Designing an antibody Fv against an ArsR family regulator

The target is an ArsR family transcriptional regulator from Gammaproteobacteria: MKNAKQSRCVIGIKGQSPDPDFPVDIWFDSLKSVANVLSKENQQLLKVIAEQQPQSVTELATLTGRAVSNVSRTLKTLDGLGIVRLVSSDYANTKKIELEYQKFLVLV

The starting heavy chain (HC) and light chain (LC), each numbered sequentially, are: VH: QVQLQESGPGLVKPSETLSLTCTVSGSAIDDDWWHWVRQPPGKGLEGLGVIIELGFPLYNSALMSRVTISKDNSKSQVSLKMSSLTAADTAVYYCARYNFDIENPVWGQGTTVTVSS VL: DIQMTQSPSSLSASLGDRVTISCSASQGIGNGLNWYQQKPDGTVKLLIYYASKLYSGVPSRFSGSGSGTDYTLTISSLQPEDIATYYCQQERRLGITFGGGTKLEIK

Predicted complex (target, then binder):
């Protein structure tokens, strides 16, 4: 609960006019691309991160029943989009997973 | 060794559409993130957008109405289209391979585009 | 979008000087900051990644520090080949937001 922002991620689709009442955090090219990123499997992944606070990619993969390589790739993509934060440090050979957003609003 | 080469027209007219191609040699392009960046004369670098490994683009919000980024994995090519050109779009255009967790970004040599009547 | 503010916009220094360039982000970006060098011929090279990591082949006189929102590039002893424009770039959100640049010249 406390390790994630309370704010929602506002998602816009290319071609829409910006609305100053709903500033967009991430612009996607299509709703299909949004569904690819926010698939049911990835929504479950985000929910497990928020609720169970796994200590490693391996633990998250176990908790979600997904292959470690699949989870790792998904996390890299979500990190690049700013939806999660992967914190690695040269001082400790650890990788922590932090949520930037828990909820999503898709403007259609 | 991965090399990136931008190509396209050097001179285009206002209101037309710019088309640039980044040809990648020495690596497949499927699993990486590919950026387009430009630099107007005497100004700083400006990111235009990226096409991610999932195959869809993400754009600089200020320019996204005019910019389309795509790729063709089989040809190892990344493309930029920019519509409704004005003189302000005169710049050197670069492509770059850059993922958030890799230590070895690669930049193309850049291609100069002049928008003039 | 995250705004990257870079200062100074230009800087003149003598050979052998210690040079410091600052970069500030409008939001926390952790260690997700890179420094690039653009030579006068337009060549762009990565110098520092993850805020403080020296890229392979970059001279050890270059160093980076900072975290959170405030970052510094330091050249410990300015050399003639360091004449360039230096850019910070955040990699946290889409990796395409650059600072305005710092043009470094020799007095």
């Amino acid at each position: 609960m406390k390790n994630a922002k309370q704010s929602r991620c506002v998602i816009g689709i290319k071609g829409q006019s910006p609305d100053p009442d709903f500033p967009v955090d991430i612009w996607f090219d299509s709703l299909k691309s949004v569904a690819n990123v926010l698939s049911k499997e990835n929504q479950q992944l985000l929910k497990v991160i928020a609720e169970q606070q796994p200590q490693s990619v391996t633990e998250l993969a176990t908790l979600t029943g997904r292959a470690v390589s699949n989870v790792s790739r998904t996390l890299k993509t979500l990190d690049g989009l700013g939806i999660v934060r992967l914190v690695s440090s040269d001082y400790a050979n650890t990788k922590k997973i932090e949520l930037e957003y828990q909820k999503f609003l898709v403007l259609v | 060794q991965v090399q990136l080469q931008e190509s396209g027209p050097g001179l285009v007219k206002p209101s037309e559409t710019l088309s640039l191609t980044c040809t990648v040699s020495g690596s497949a392009i499927d699993d990486d993130w590919w950026h387009w960046v430009r630099q107007p004369p005497g100004k700083g670098l400006e990111g235009l957008g990226v096409i991610i490994e999932l195959g869809f683009p993400l754009y600089n919000s200020a320019l996204m109405s005019r910019v389309t980024i795509s790729k063709d994995n089989s040809k190892s090519q990344v493309s930029l289209k920019m519509s409704s050109l004005t003189a302000a779009d005169t710049a050197v255009y670069y492509c770059a391979r850059y993922n958030f967790d890799i230590e070895n970004p690669v930049w193309g040599q850049g291609t100069t585009v002049t928008v003039s009547s | 979008d995250i705004q990257m503010t870079q200062s100074p916009s230009s800087l003149s220094a003598s050979l052998g000087d210690r040079v410091t360039i600052s970069c500030s982000a409008s939001q926390g970006i952790g260690n997700g900051l890179n420094w690039y060098q653009q030579k006068p011929d337009g060549t762009v090279k990565l110098l520092i990644y993850y805020a403080s990591k020296l890229y392979s082949g970059v001279p050890s006189r270059f160093s980076g520090s900072g975290s959170g929102t405030d970052y510094t590039l330091t050249i410990s002893s300015l050399q003639p080949e360091d004449i360039a424009t230096y850019y910070c770039q955040q990699e946290r959100r889409l990796g395409i937001t650059f600072g305005g640049g710092t043009k470094l010249e020799i007095k």

All structures and binding outcomes here are computed predictions, not measurements.

What does the swap LC K53H do to the starting design, our first reference?

Prediction: affinity is about the same, and the reference is kept. Neither lysine nor histidine at this CDR-L2 position makes a steady contact with the target. A backbone hydrogen bond appears between LC Arg92 and target Gly82, without an evident benefit.

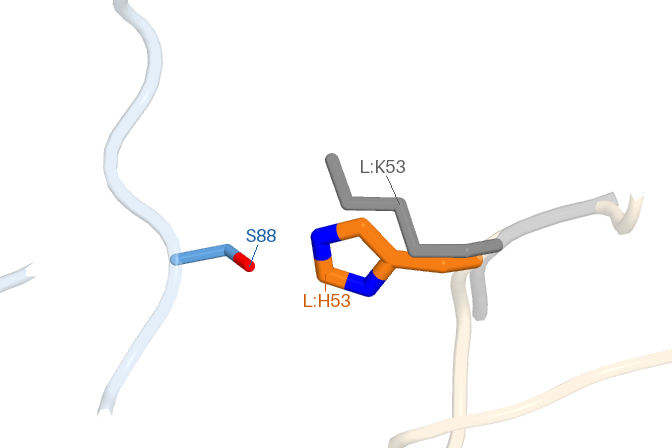
LC K53H near target Ser88, with the old binder laid onto the new pose; in close-ups the old side chain is gray, the new one orange and target residues blue. These views use one predicted model apiece and draw its polar contacts as dashes; the discussion ignores those that don't recur across predictions.

What happens when HC F56L is paired with LC K53T?

Prediction: the pair impairs binding. In the reference, HC Phe56 of CDR-H2 rests against target Phe28, Ser33 and Val37, while LC Lys53 has no steady partner. Losing the aromatic ring may matter, but this candidate cannot be placed reliably on the target, so its contacts offer no explanation.

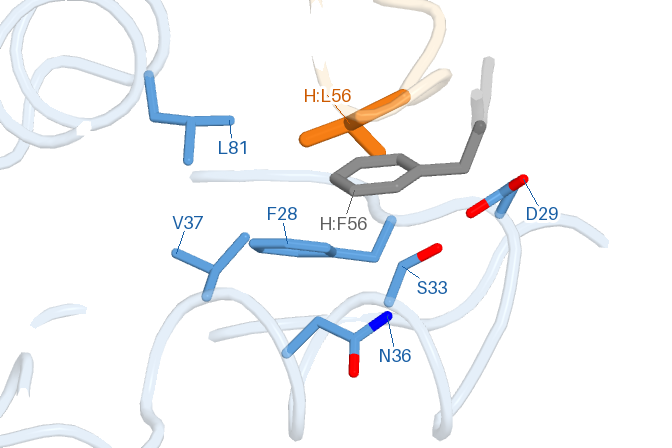
HC F56L with target Phe28, Asp29, Ser33, Asn36, Val37 and Leu81.

How does a candidate with HC P57A and LC G32K fare?

Prediction: affinity is higher, and this becomes the reference. HC Pro57 lay against target Asp29; alanine, which has the backbone NH that proline lacks, forms a backbone hydrogen bond to it. In CDR-L1, LC Gly32 had no steady contact, whereas lysine reaches target Asp79, forming a salt bridge and a hydrogen bond to its backbone. LC Arg93 also gains a bond to the backbone of target Asp25. Both swaps plausibly suit their acidic neighbours, but their shares cannot be separated.

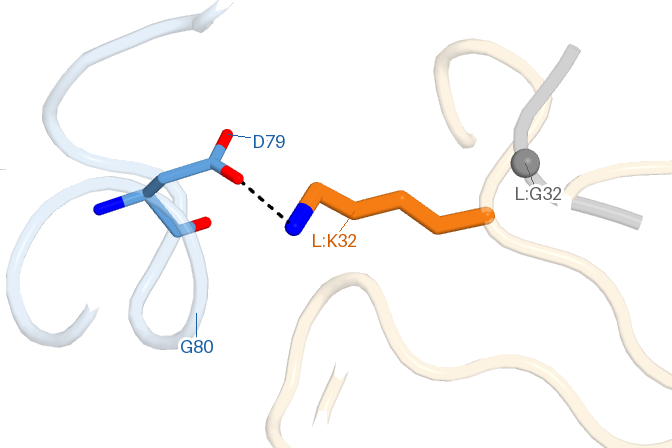
LC G32K with target Asp79 and Gly80.

What follows from HC F100E together with LC Y50L?

Prediction: binding is impaired. HC Phe100 in CDR-H3 leans on target Lys76. Glutamate gives up that packing and brings a negative charge close to target Asp79, a likely source of repulsion. In CDR-L2, LC Tyr50 only grazed target Leu86, and leucine holds no steady contact. Either swap could contribute.

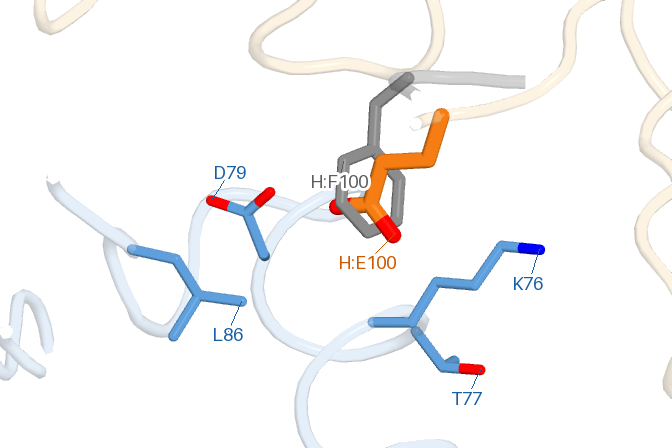
HC F100E with target Lys76, Thr77, Asp79 and Leu86.

What is the effect of HC A57N?

Prediction: affinity is lower. Asparagine keeps alanine's backbone hydrogen bond to target Asp29, and its larger, polar side chain adds no contact. Elsewhere HC Trp33 gains packing on target Lys76 and LC Arg92 a backbone bond to target Gly82, so the contacts do not explain the decline.

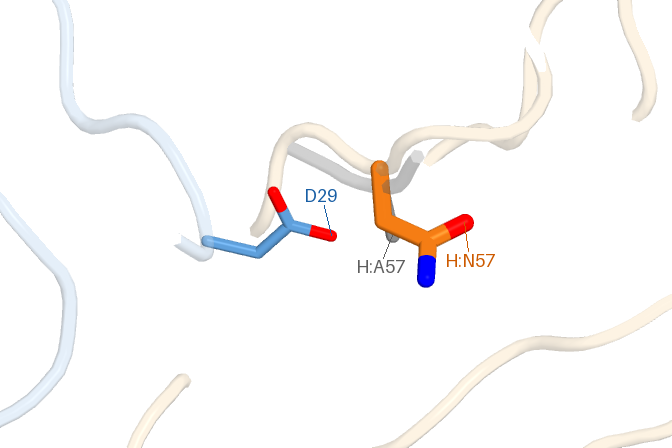
HC A57N with target Asp29.

How do HC F56N and HC L58V perform together?

Prediction: affinity is much lower. HC Asn56 hydrogen bonds to target Ser33, both side chain and backbone, but abandons the contacts phenylalanine had with target Phe28 and Val37. HC Leu58 sat against target Leu81, while the shorter valine only brushes it and target Trp27. The new polar bonds probably cannot make up for the nonpolar packing lost across this part of CDR-H2.

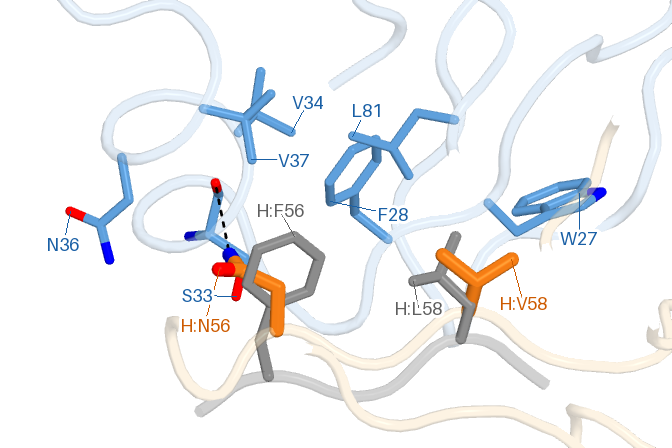
HC F56N and L58V with target Trp27, Phe28, Ser33, Val34, Asn36, Val37 and Leu81.

What about HC Y59E combined with HC F100Y?

Prediction: the combination severely impairs binding. In the reference, HC Tyr59 of CDR-H2 lies against target Lys14 and HC Phe100 against target Lys76; aromatic rings can cover the nonpolar stretch of a lysine side chain. The candidate has no dependable modelled placement, so we cannot say what replaces these contacts or which swap is responsible.

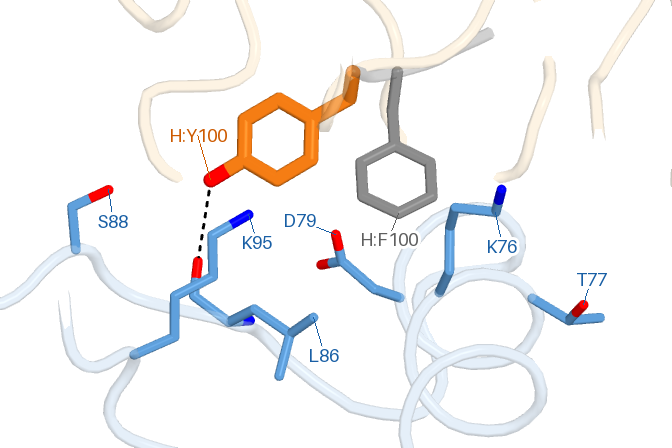
HC F100Y with target Lys76, Thr77, Asp79, Leu86, Ser88 and Lys95.

What does HC F100E do on its own?

Prediction: affinity is lower, so this swap needs no help from LC Y50L to cause a decline. Packing on target Lys76 is again exchanged for a like charge beside target Asp79. A nearby lysine might seem to invite glutamate, but no salt bridge forms. Framework residue HC Thr68 gains a hydrogen bond to target Lys14, which apparently does not compensate.

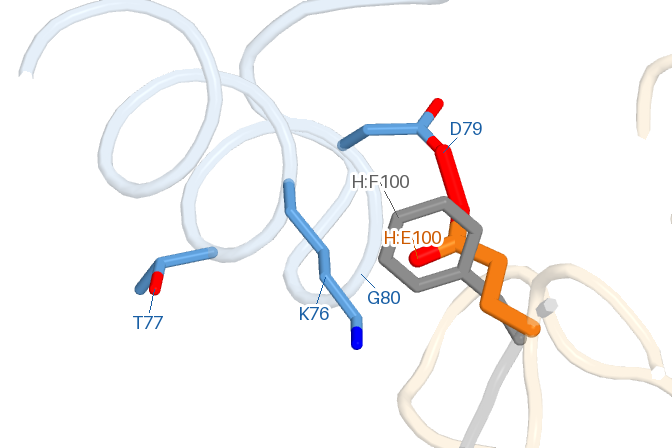
HC F100E with target Lys76, Thr77, Asp79 and Gly80.

Where does LC G30Y lead?

Prediction: it improves binding, and the candidate becomes the reference, carrying HC P57A and LC G32K with it. Glycine at this CDR-L1 position had no steady contact. Tyrosine settles against target Arg85, and HC Glu53 gains packing on target Thr77. An aromatic ring is a good partner for arginine's flat, charged end and nonpolar stem, so the added contact probably accounts for the gain.

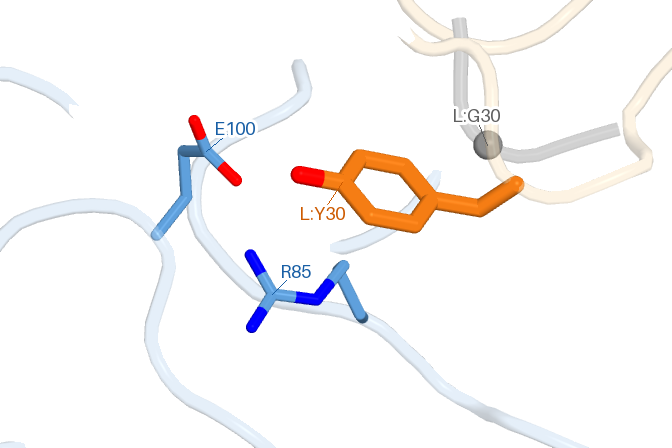
LC G30Y with target Arg85 and Glu100.

How does HC F56L fare alongside HC L58Q?

Prediction: affinity is lower. HC Leu56 keeps target Phe28 and reaches Leu81, but loses Ser33 and Val37. HC Leu58 now touches target Phe28 and Leu81 in the reference; glutamine keeps only Leu81 and adds a hydrogen bond to the backbone of target Trp27. HC Trp33 and Glu53 also stop packing on target Thr77. Despite some new contacts elsewhere, the pair seems to fit this largely nonpolar surface less well.

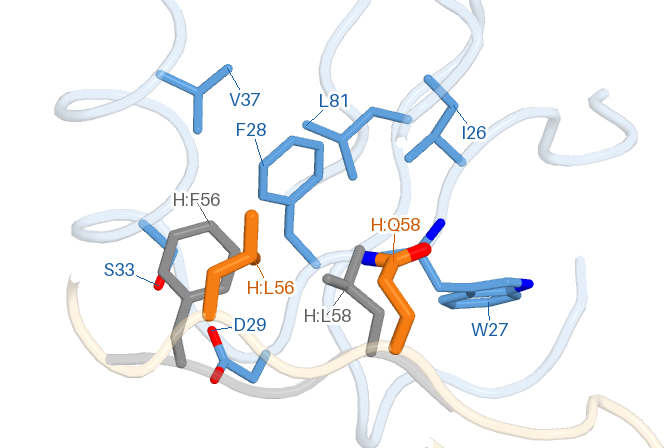
HC F56L and L58Q with target Ile26, Trp27, Phe28, Asp29, Ser33, Val37 and Leu81.

What happens with LC R92P?

Prediction: binding is impaired. LC Arg92 in CDR-L3 hydrogen bonds to the backbone of target Gly82 and Val84, lies against Gly82 and Arg85 despite the latter's like charge, and forms a salt bridge with target Glu100. Proline has neither the reach nor the donor groups, and merely skims target Gly80. Its neighbours LC Arg93 and Leu94 lose their bonds to the backbone of target Asp25 and Gly80, suggesting a disturbance along the loop.

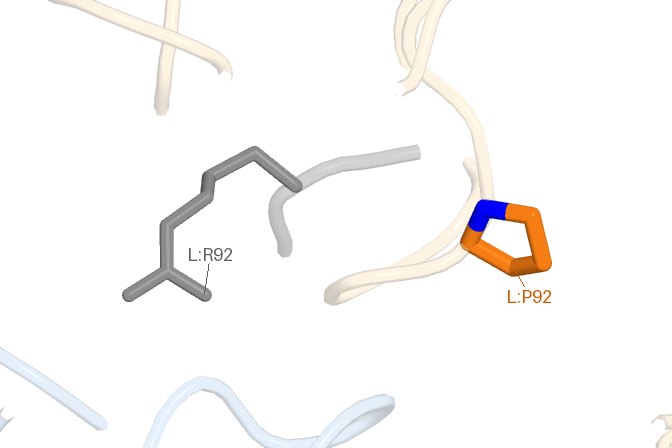
LC R92P, with the old binder laid onto the new pose and no target residue close enough to draw.

And what happens with LC R92K?

Prediction: affinity is lower. Lysine preserves the salt bridge with target Glu100 and makes a backbone-to-backbone bond with target Gly82, but loses the bond to Val84 and the packing on Gly82 and Arg85. Positive charge alone appears insufficient. Arginine's broad guanidinium group, able to donate hydrogen bonds in several directions, probably fits better.

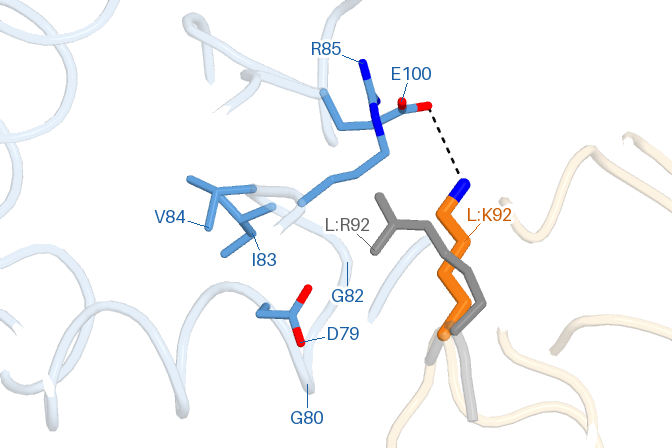
LC R92K with target Asp79, Gly80, Gly82, Ile83, Val84, Arg85 and Glu100.

What comes of HC E53L with HC L54F?

Prediction: affinity falls sharply. HC Glu53 in CDR-H2 hydrogen bonds to target Thr77 and rests against it; leucine cannot form that side-chain bond and contacts target Arg73 instead. HC Leu54 lightly touched target Asn36, Val37 and Thr77, and the bulkier phenylalanine grazes only Asn36. LC Leu94 also loses its packing on target Leu81. The missing polar anchor is a plausible cause, though neither swap is tested alone.

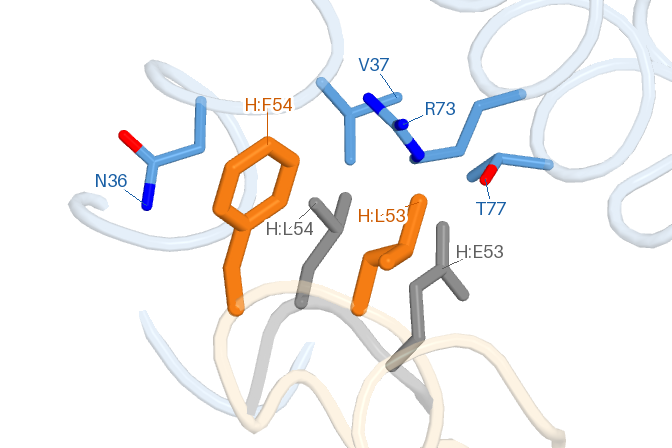
HC E53L and L54F with target Asn36, Val37, Arg73 and Thr77.

What does LC Y55K do?

Prediction: it impairs binding. Neither residue at this CDR-L2 position touches the target steadily. However, the salt bridge from HC Asp101 to target Lys76 disappears, along with LC Arg92's bond to target Gly82 and HC Glu53's packing on target Thr77. The effect may be indirect, perhaps through tyrosine supporting the binding loops.

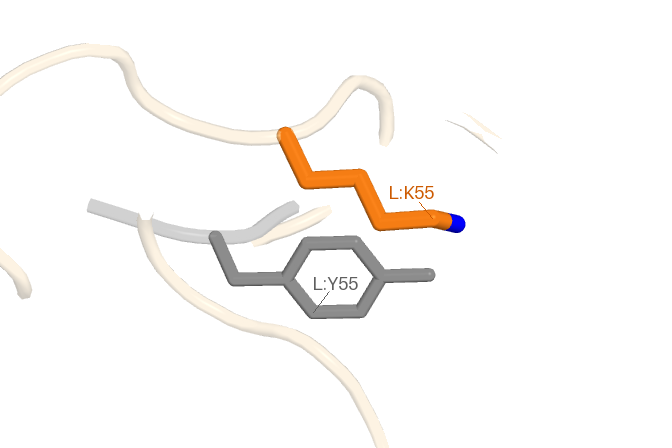
LC Y55K, with no target residue close enough to draw.

How does HC E103D compare with the reference?

Prediction: affinity is lower. The swap shortens a CDR-H3 side chain while keeping its charge. Neither form has a steady target contact and nothing else changes at the interface, so the contacts leave this result unexplained.

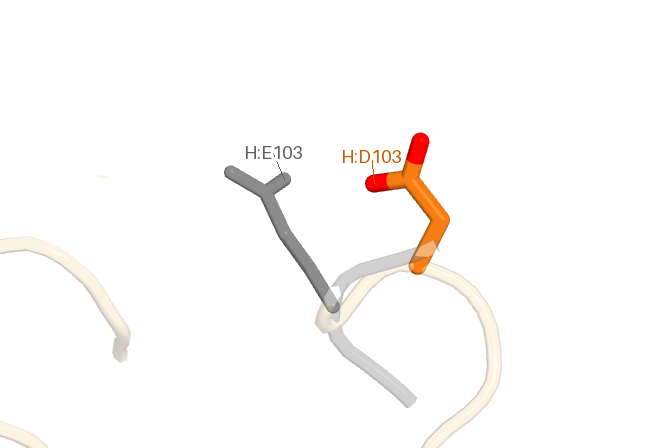
HC E103D, with no target residue close enough to draw.

What is the result of HC W34Y plus HC F100V?

Prediction: the two together impair binding. HC position 34 in CDR-H1 makes no steady target contact as tryptophan or tyrosine. HC Val100 still meets target Lys76, though with a smaller side chain than phenylalanine, and LC Leu94 loses its packing on target Leu81. The cost could come from either swap.

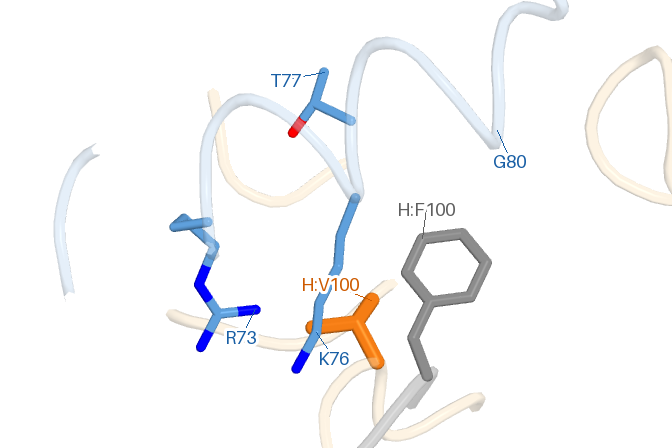
HC F100V with target Arg73, Lys76, Thr77 and Gly80.

What does HC F100V do by itself?

Prediction: affinity is lower here too. Contact with target Lys76 persists, and HC Trp33 joins it, but LC Arg92 loses its packing on target Gly82 and its bonds to the backbone of Gly82 and Val84. Being nonpolar seems not to be enough at this position; phenylalanine's size and shape may help seat the rest of the interface.

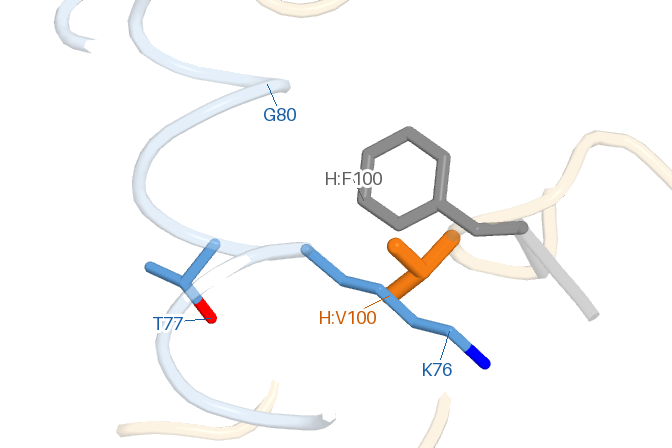
HC F100V with target Lys76, Thr77 and Gly80.

How does HC F56L fare alone?

Prediction: binding is impaired. As it did alongside HC L58Q, leucine contacts target Phe28 and Leu81 while leaving Ser33 and Val37. HC Trp33 loses its packing on target Thr77 and Gly80, and HC Glu53 its packing on Thr77. The phenyl ring probably spans this surface in a way leucine cannot, which fits the predicted decline in every candidate that replaces it.

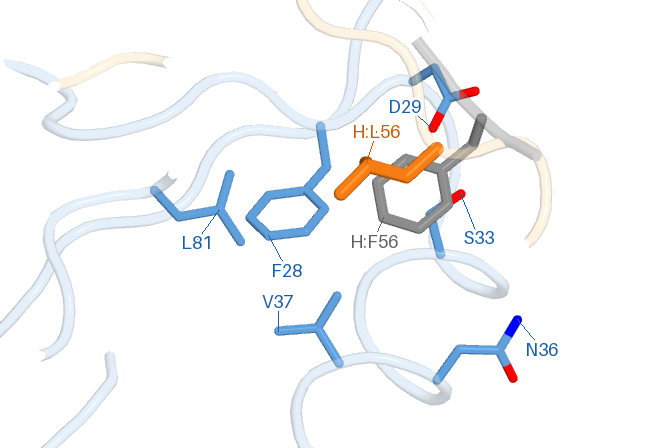
HC F56L with target Phe28, Asp29, Ser33, Asn36, Val37 and Leu81.

The best design overall carries HC P57A, LC G32K and LC G30Y. Its predicted affinity is much higher than that of the start, and its interface is modelled with confidence. Its sequence is: VH: QVQLQESGPGLVKPSETLSLTCTVSGSAIDDDWWHWVRQPPGKGLEGLGVIIELGFALYNSALMSRVTISKDNSKSQVSLKMSSLTAADTAVYYCARYNFDIENPVWGQGTTVTVSS VL: DIQMTQSPSSLSASLGDRVTISCSASQGIYNKLNWYQQKPDGTVKLLIYYASKLYSGVPSRFSGSGSGTDYTLTISSLQPEDIATYYCQQERRLGITFGGGTKLEIK

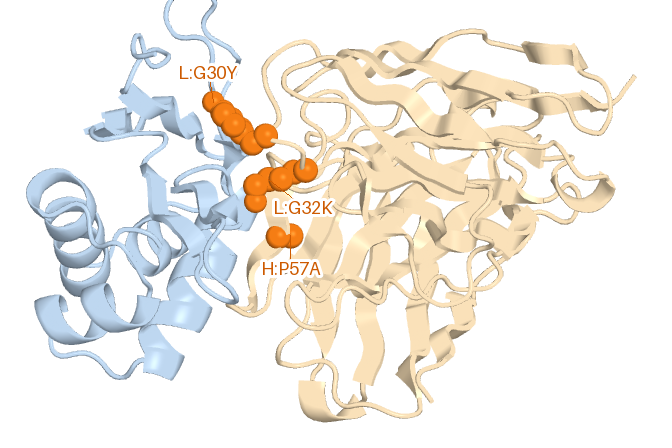
The whole final complex, with the target pale blue, the binder pale orange and the side chains that differ from the start as orange spheres.

What does this target want from a binder? The predictions favor broad nonpolar cover of target Phe28, Val37 and Leu81, with phenylalanine at HC 56 and leucine at HC 58, supported by HC Trp33 and LC Leu94. They also favor aromatic rings against the target's long basic side chains: HC Phe100 on Lys76 and LC Tyr30 on Arg85, with HC Tyr59 retained on Lys14.

Among polar contacts, the favored design places LC Lys32 at target Asp79, HC Asp101 at target Lys76 and HC Glu53 at target Thr77. It uses arginine at LC 92 to reach both target Glu100 and the nearby backbone, and a small residue with a free backbone NH at HC 57 beside target Asp29. Support for LC Lys32, HC Ala57 over proline, and HC Glu53, Leu58 and Tyr59 comes from paired swaps, so their individual value is less certain.

The predictions argue against a negative charge at HC 100 beside target Asp79, smaller side chains at HC 56 or 100, and proline or lysine at LC 92. They also counsel care with residues that make no steady target contact, since swaps at LC 55 and HC 103 lower predicted affinity.